# Reading an antibody interface, one side chain at a time

The starting design is an antibody Fv that sits across the N-terminal loop and neighbouring helices of its target, a putative pterin-4-alpha-carbinolamine dehydratase from Modestobacter. Every structure here is a computed model, and every effect on binding is a prediction rather than a measurement.

Target sequence: MARRILLNPDELSDALEELPEWAGDVHGIHRRVKGIDFRSAARCVTALADVAEELDHHPDVEISYGNLTVHLITHSVDGVTELDVEFARRADVHLDDAGETA

Starting design: VH: EVQLLESGGGLVQPGGSLRLSCAASGFTFDDSYMTWVRQAPGKGLEWVSSINDDGTFIYYADSVKGRFTISRDNSKNTLYLQMNSLRAEDTAVYYCAKNYIDDDDPDALDLWGRGTLVTVSS VL: DIQMTQSPSSLSASVGDRVTITCRASQSSSKYFNWYQQKPGKAPKLLIYAASSLQSGVPSRFSGSGSGTDFTLTISSLQPEDFATYYCQQILYNRYTFGQGTKLEIK

In silico complex, binder last:
């Protein structure tokens, strides 16, 4: 269970220490997988849909020019929350797999 | 019956350590955020630390950060507070509390234990 | 640090009186504001959450109001069991801050 309370910069910095592939600030975080073909990116996004259903929280996703980029923000509070960090943790399993084989 | 029961308090010298436990029953412990709040004798309430349901989010008051460690064992329905480098100003009754969180609503402490006394004195 | 200033620090009142306790936050957080009651030798008890929502089992003579930085707890008709210390509490950026308390005594 993750709350929709805004993280301050220090709280986000602490959370991102455990998420080295993610970057950004209190206004949004993101991860990019490079060198991935379109079909592999689409399969990864399908796996992320399961995470989105579990958390009732949905990322913004871009597939472009051999890149898959996942963006996270909690729009209802206009910032990064525990929910975004939790999504990122679960997403890393799938994003790591996609990055290895792309 | 829903309850929280703290233990592990006692007398300790400055610089010493104690580990507090809080046994939970009557609710789904592993779905709940948990919080430690302390109260020095004759004084008000002071938040110490909070931990989410699986321990992936942990927060500390500035006065205890680096000295205290909150943790939980969901298989034993138990919350812990490891207190190191204790100081006289840490003398207090330590309460275990359960956070109430619903979808978009704020966090509140809706269940409290009876507290355990920690005395830090030479 | 977030500071909470609670007024008055103590208050004497008679059974049947209307009592008002106020709390001022140094930063705005109307969504994350709670009130607690504590009787001597006992743990605190949640009364009001989200500034104005009454916790289950709390008598309807208790009410909360306010937004921004100024919040109020009201007891519409004081009862003998209401003599206690009352605390406001705010959450901002996952940090919890309590007011210093208001001791309500029988006159």
């Amino acid at each position: 269970m993750a709350r929709r309370i805004l993280l301050n910069p220090d709280e986000l910095s602490d959370a991102l220490e455990e998420l080295p592939e993610w970057a950004g600030d209190v206004h949004g975080i993101h991860r990019r997988v490079k060198g991935i073909d379109f079909r592999s990116a689409a399969r990864c996004v399908t796996a992320l849909a399961d995470v989105a259903e579990e958390l009732d929280h949905h990322p913004d996703v871009e597939i472009s020019y051999g890149n898959l980029t996942v963006h996270l923000i909690t729009h209802s509070v206009d910032g990064v929350t525990e929910l975004d960090v939790e999504f990122a943790r679960r997403a890393d399993v799938h994003l790591d797999d996609a990055g290895e084989t792309a | 019956e829903v309850q929280l029961l703290e233990s592990g308090g006692g007398l300790v010298q400055p610089g010493g350590s104690l580990r507090l436990s809080c046994a939970a029953s009557g609710f789904t412990f592993d779905d709940s955020y948990m919080t430690w709040v302390r109260q020095a004798p004759g004084k008000g309430l002071e938040w110490v630390s909070s931990i989410n349901d699986d321990g992936t989010f942990i927060y500390y008051a500035d006065s205890v950060k680096g000295r205290f460690t909150i943790s939980r064992d969901n298989s034993k329905n138990t919350l812990y507070l490891q207190m190191n480098s204790l100081r006289a100003e840490d003398t207090a009754v330590y309460y275990c509390a359960k956070n109430y969180i619903d979808d978009d609503d704020p966090d509140a402490l809706d269940l409290w234990g009876r507290g355990t006394l920690v005395t830090v004195s030479s | 640090d977030i500071q909470m200033t609670q007024s008055p620090s103590s208050l004497s009142a008679s059974v049947g009186d209307r009592v008002t306790i106020t709390c001022r936050a140094s930063q705005s957080s109307s969504k994350y504001f709670n009130w607690y009651q504590q009787k001597p030798g006992k743990a605190p008890k949640l009364l009001i959450y989200a500034a104005s929502s009454l916790q289950s089992g709390v008598p309807s003579r208790f009410s909360g109001s306010g937004s921004g930085t100024d919040f109020t707890l009201t007891i519409s008709s004081l009862q003998p069991e209401d003599f206690a210390t009352y605390y406001c509490q705010q959450i901002l950026y996952n940090r919890y801050t309590f007011g210093q308390g208001t001791k309500l005594e029988i006159k």

H: and L: mark the antibody's heavy and light chains, and unprefixed residues belong to the target. Numbering is sequential along each chain.

Heavy-chain residues surround Met1 and Arg3, while CDR-H2 also lies against the helix bearing Glu82, Val85, Glu86 and Arg89. CDR-L3 follows the target's loop from Arg3 to Asn8 and reaches Glu11. At the edge, framework residue H:Lys65 forms a salt bridge with Asp14.

Each candidate makes one replacement in the reference, the best design so far.

## L:Tyr93Asn

L:Tyr93Asn, in CDR-L3, is predicted to be harmless, with no clear gain. The tyrosine rests against Leu6 and Asn8. With asparagine, the antibody docks differently: the new residue lies against Val33 and hydrogen bonds to the backbone of Lys34, Gly35, Asp96 and Ala98. The tie therefore says little about whether asparagine suits the original site. The starting design remains the reference.

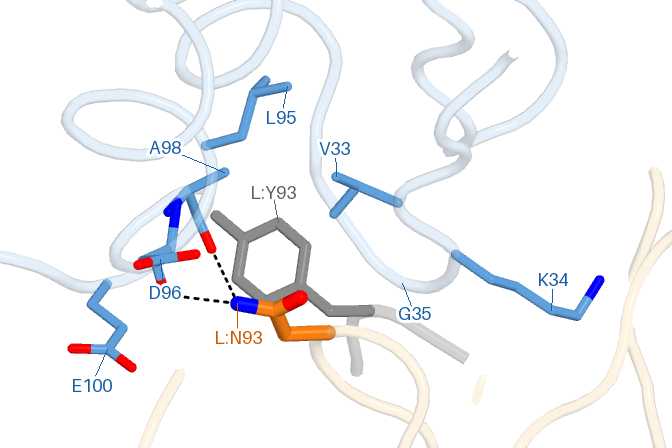
L:Tyr93Asn with the old binder laid onto the new pose, showing the old side chain in gray, the new one in orange and target residues, including Val33, Lys34, Gly35, Asp96 and Ala98, in blue. Here and below, any dashes link polar atoms that lie close in one sampled model; the text follows the consensus of the predictions, so the two can differ.

## H:Asp107Ile

H:Asp107Ile is predicted to weaken binding severely. This CDR-H3 aspartate forms a salt bridge with Arg3, and the isoleucine version has no reliable placement on the target. A hydrocarbon side chain cannot balance arginine's charge, which suggests the pairing helps anchor the complex. The aspartate stays.

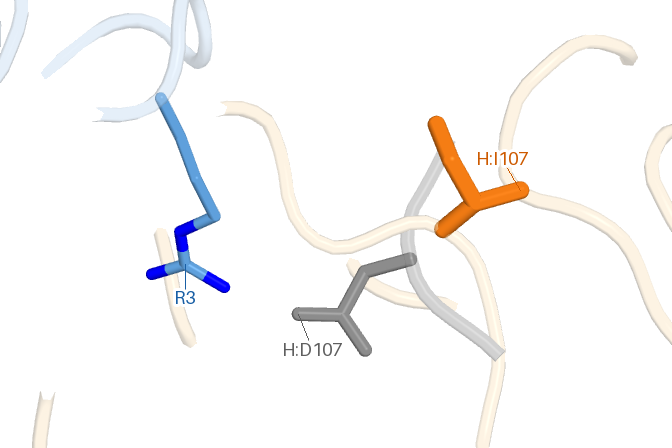
H:Asp107Ile laid onto the reference pose, beside Arg3.

## H:Tyr33Phe

H:Tyr33Phe, in CDR-H1, is predicted to strengthen binding. The tyrosine touches Met1, Arg3 and Glu82, and hydrogen bonds to Glu82 and the Met1 backbone. Phenylalanine keeps only the packing against Met1 and Arg3.

Nearby, H:Asn52 picks up a hydrogen bond to the Met1 backbone and H:Phe57 reaches Ala2. H:Thr56 stops packing against Arg89, as does H:Tyr59 against Glu82, and L:Tyr96 loses its hydrogen bond to Arg3. The ring seems to be the useful part, and dropping the hydroxyl may let its neighbours settle better. This candidate becomes the reference.

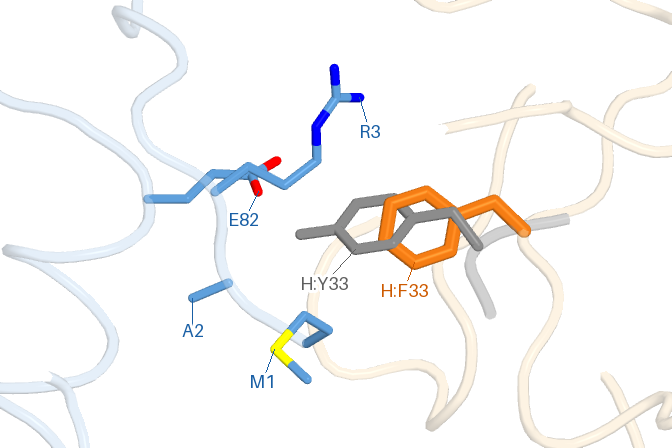
H:Tyr33Phe with Met1, Ala2, Arg3 and Glu82.

## H:Asp53Ile

H:Asp53Ile is predicted to be very harmful. The CDR-H2 aspartate both touches Met1 and hydrogen bonds to its backbone, whereas isoleucine only touches it. Methionine may look like an invitation for a greasy partner, but the polar link to its backbone appears to matter more. The reference is unchanged.

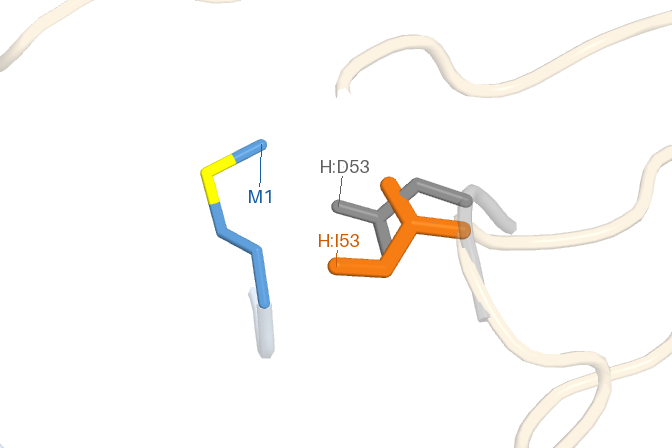
H:Asp53Ile next to Met1.

## L:Arg95Gln

With L:Arg95Gln, the complex is predicted to become more stable. The CDR-L3 arginine only grazes Asn8 and Glu11, while glutamine makes a hydrogen bond to Glu11. An opposite charge nearby does not guarantee a salt bridge, and the shorter, neutral amide probably fits the available space better. The replacement joins H:Phe33 in the new reference.

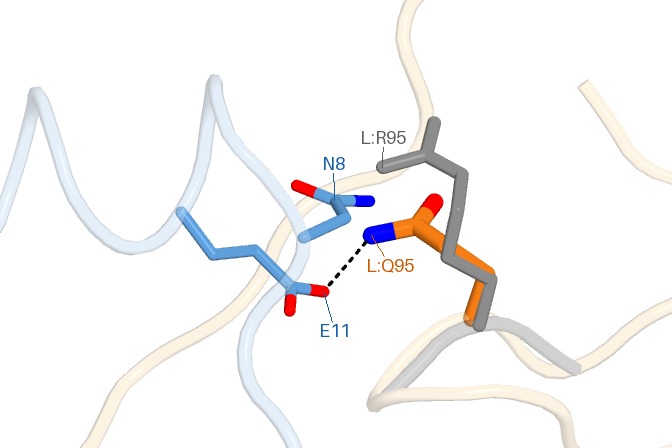
L:Arg95Gln with Asn8 and Glu11.

## L:Gln95Lys

L:Gln95Lys is predicted to destabilize the complex substantially. Lysine merely brushes Glu11, so glutamine's hydrogen bond disappears. Neighbouring L:Asn94 also loses its backbone hydrogen bond to Glu11, although L:Tyr32 gains contact with Ile5. Neither positive side chain engages the glutamate well, suggesting that geometry outweighs charge here. Glutamine is retained.

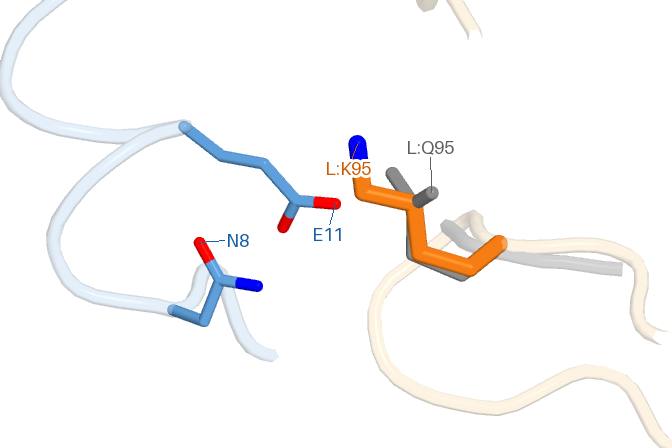
L:Gln95Lys with Asn8 and Glu11.

## H:Phe33Pro

H:Phe33Pro is predicted to weaken binding greatly. Proline makes no lasting contact where the aromatic ring lay against Met1 and Arg3. H:Asn52 loses its hydrogen bond to Met1 as well, and new packing between H:Ile101 and Arg3 does not compensate. Proline probably lacks the reach, and it may also distort the loop. Phenylalanine stays.

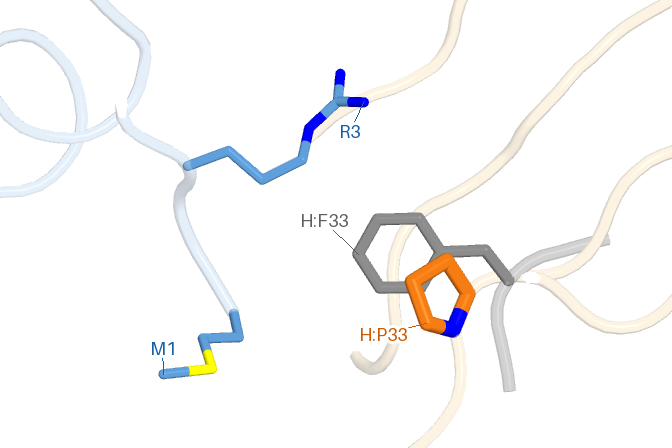
H:Phe33Pro with Met1 and Arg3.

## L:Asn94Asp

L:Asn94Asp is predicted to be highly harmful. The CDR-L3 asparagine hydrogen bonds to Arg3 and Glu11, and also meets Glu11 through packing and a backbone hydrogen bond. With aspartate, no dependable pose emerges. The shape is nearly identical, but a hydrogen bond donor has become a negative charge, which Glu11 and nearby Glu82 probably repel. The replacement is dropped.

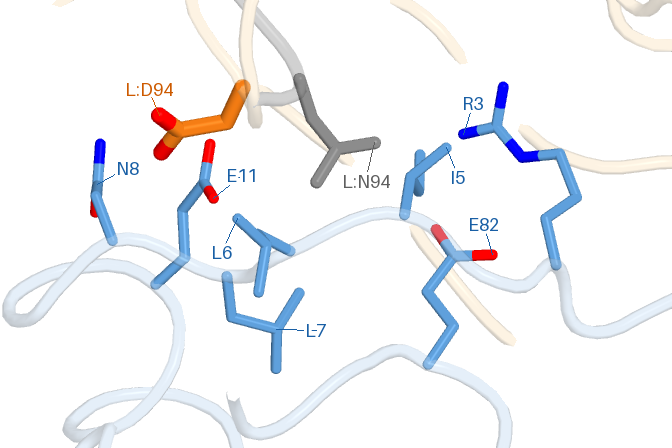
L:Asn94Asp laid onto the reference pose, among residues including Arg3, Glu11 and Glu82.

## L:Asn94His

L:Asn94His is predicted to stabilize the complex. Histidine gives up asparagine's side-chain hydrogen bonds to Arg3 and Glu11 but keeps the backbone one to Glu11. It also hydrogen bonds to Glu82 and the backbone of Ile5 and Leu6, and nestles against Ile5, Leu7, Glu11 and Glu82.

A flat ring that can both donate and accept hydrogen bonds seems well matched to this partly greasy, partly polar site, where it links the target's loop to a helix. This candidate is the new reference.

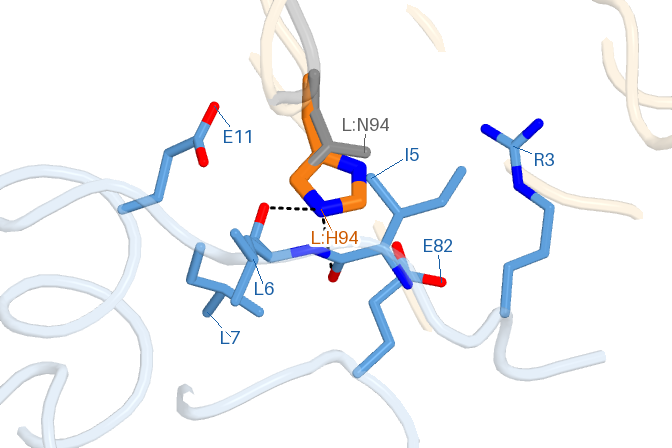
L:Asn94His with Arg3, Ile5, Leu6, Leu7, Glu11 and Glu82.

## L:His94Gln

For L:His94Gln, the prediction is much weaker binding. Glutamine preserves the hydrogen bonds to the Leu6 backbone and Glu11, along with packing against Leu7 and Glu11. It loses both packing and hydrogen bonding with Ile5 and Glu82. A flexible amide apparently cannot span the site as the ring does, so histidine remains.

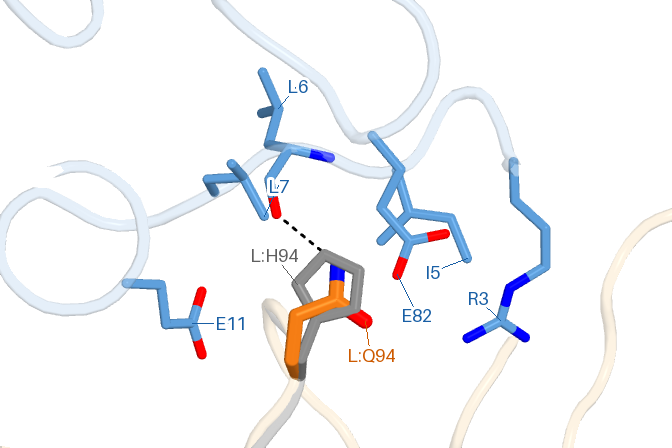
L:His94Gln with Ile5, Leu6, Leu7, Glu11 and Glu82.

## L:Tyr93Lys

L:Tyr93Lys is predicted to destabilize the complex severely. In the current reference, the tyrosine lies along Leu6, Leu7 and Asn8. The lysine version cannot be placed with confidence. A thin, charged side chain is probably a poor substitute for a broad ring over these leucines. The reference stands.

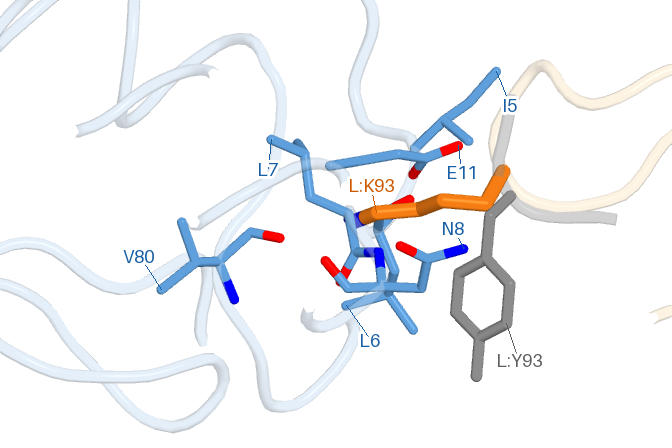
L:Tyr93Lys laid onto the reference pose, near residues including Leu6, Leu7 and Asn8.

## H:Asn52Gly

H:Asn52Gly is predicted to do considerable harm to binding. The CDR-H2 asparagine hydrogen bonds to the Met1 backbone, while glycine has no persistent target contact. The effect spreads: H:Thr56 loses its backbone hydrogen bond to Arg89, and H:Phe57 slips off Glu86 and Arg89. Asparagine may brace the loop as well as hold Met1, and it is kept.

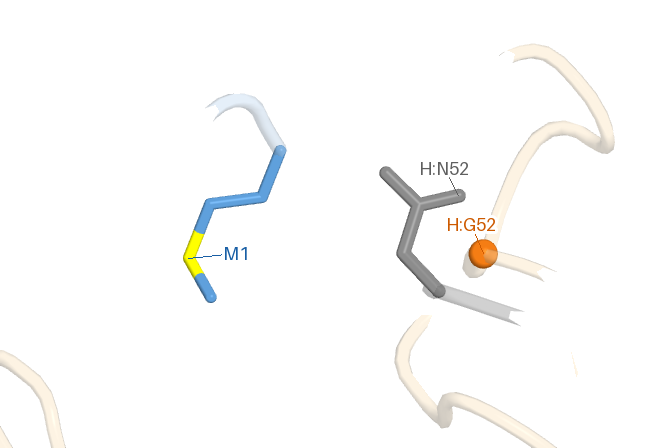
H:Asn52Gly next to Met1.

## L:His94Lys

L:His94Lys is predicted to weaken binding sharply. Histidine's network with Ile5, Leu6, Leu7, Glu11 and Glu82 gives way to a model with no trustworthy pose. Although the glutamates might seem to welcome a positive charge, lysine probably cannot reproduce the ring's packing and hydrogen bond geometry. Histidine stays.

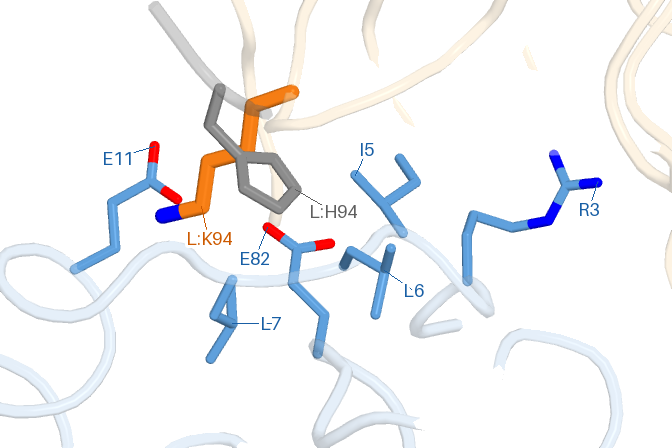
L:His94Lys laid onto the reference pose, with Ile5, Leu6, Leu7, Glu11 and Glu82.

## L:Tyr93Ser

L:Tyr93Ser is predicted to be strongly destabilizing. Tyrosine's packing along Leu6, Leu7 and Asn8 shrinks to glancing contact with Leu6, Asn8 and Glu11. Serine keeps a hydroxyl but no ring, so this pose seems to need the broad surface. The earlier asparagine held level only in another pose. Tyrosine is retained.

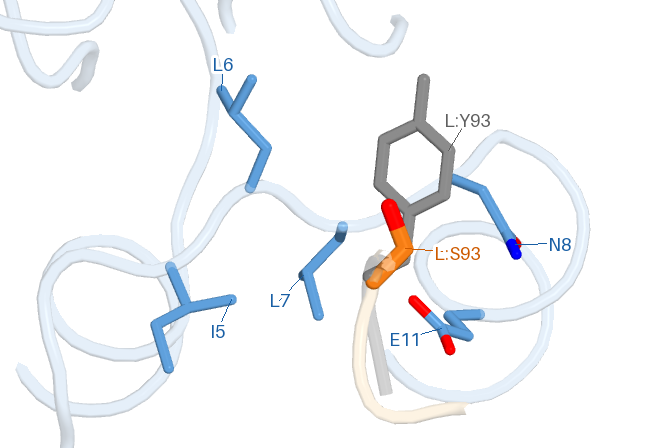
L:Tyr93Ser with Leu6, Leu7, Asn8 and Glu11.

## H:Asp54Val

H:Asp54Val, in CDR-H2, is predicted to leave binding about the same. The aspartate sat near the like-charged Glu86 in the starting design, but in the reference it just skims Met1, as does valine. H:Asp105 gains a backbone hydrogen bond to Arg3 without evident benefit. The position looks peripheral, and the reference does not change.

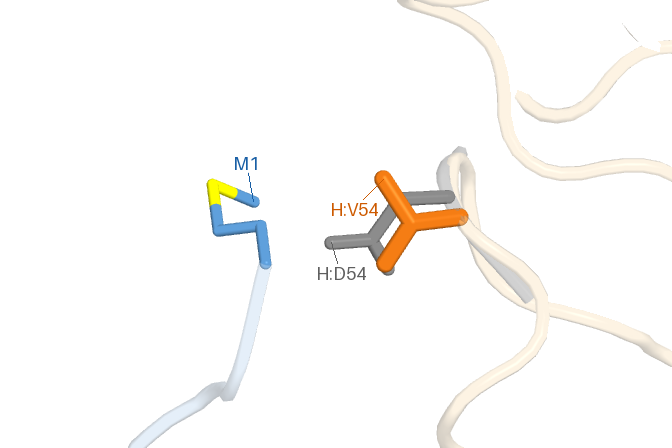
H:Asp54Val next to Met1.

## H:Phe33Asp

H:Phe33Asp is predicted to weaken binding. Aspartate forms no stable contact in place of the ring's packing against Met1 and Arg3, despite the arginine's opposite charge. H:Asn52 lets go of Met1 and H:Phe57 of Glu86, while L:Tyr32 gains contact with Ile5. As with proline, losing the ring appears to unsettle the neighbours. Phenylalanine stays.

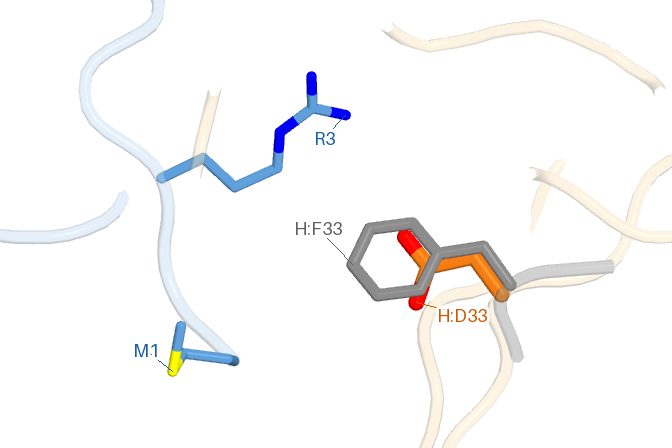
H:Phe33Asp with Met1 and Arg3.

## The resulting design

The best design carries H:Tyr33Phe, L:Arg95Gln and L:Asn94His. It is predicted to bind much more strongly than the starting design, and its interface is modelled with confidence.

Final design: VH: EVQLLESGGGLVQPGGSLRLSCAASGFTFDDSFMTWVRQAPGKGLEWVSSINDDGTFIYYADSVKGRFTISRDNSKNTLYLQMNSLRAEDTAVYYCAKNYIDDDDPDALDLWGRGTLVTVSS VL: DIQMTQSPSSLSASVGDRVTITCRASQSSSKYFNWYQQKPGKAPKLLIYAASSLQSGVPSRFSGSGSGTDFTLTISSLQPEDFATYYCQQILYHQYTFGQGTKLEIK

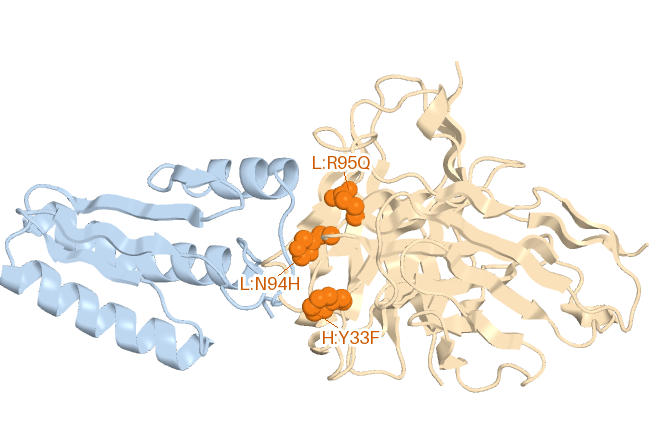
The whole final complex, with the target in pale blue, the binder in pale orange and the side chains that differ from the start as orange spheres.

## What this target wants from a binder

The predictions favor a close grip on the target's N-terminal loop. Around Met1 and Arg3, that means an aromatic ring at H:33, preferably phenylalanine, with H:Asn52 and H:Asp53 hydrogen bonding to the Met1 backbone and H:Asp107 pairing with Arg3.

Further along, they favor tyrosine at L:93 to cover Leu6 through Asn8, histidine at L:94 to connect the loop with Glu11 and Glu82, and neutral glutamine at L:95 to hydrogen bond with Glu11. H:Phe57, H:Tyr59 and H:Lys65 hold the helices in the model, though they were never varied. H:54 tolerates either aspartate or valine.

The predictions argue against shrinking the rings, stripping the polar anchors, or placing a charge at L:94 or L:95 beside the glutamates. On this surface, a side chain's reach and shape appear to count for more than the mere presence of an opposite charge nearby.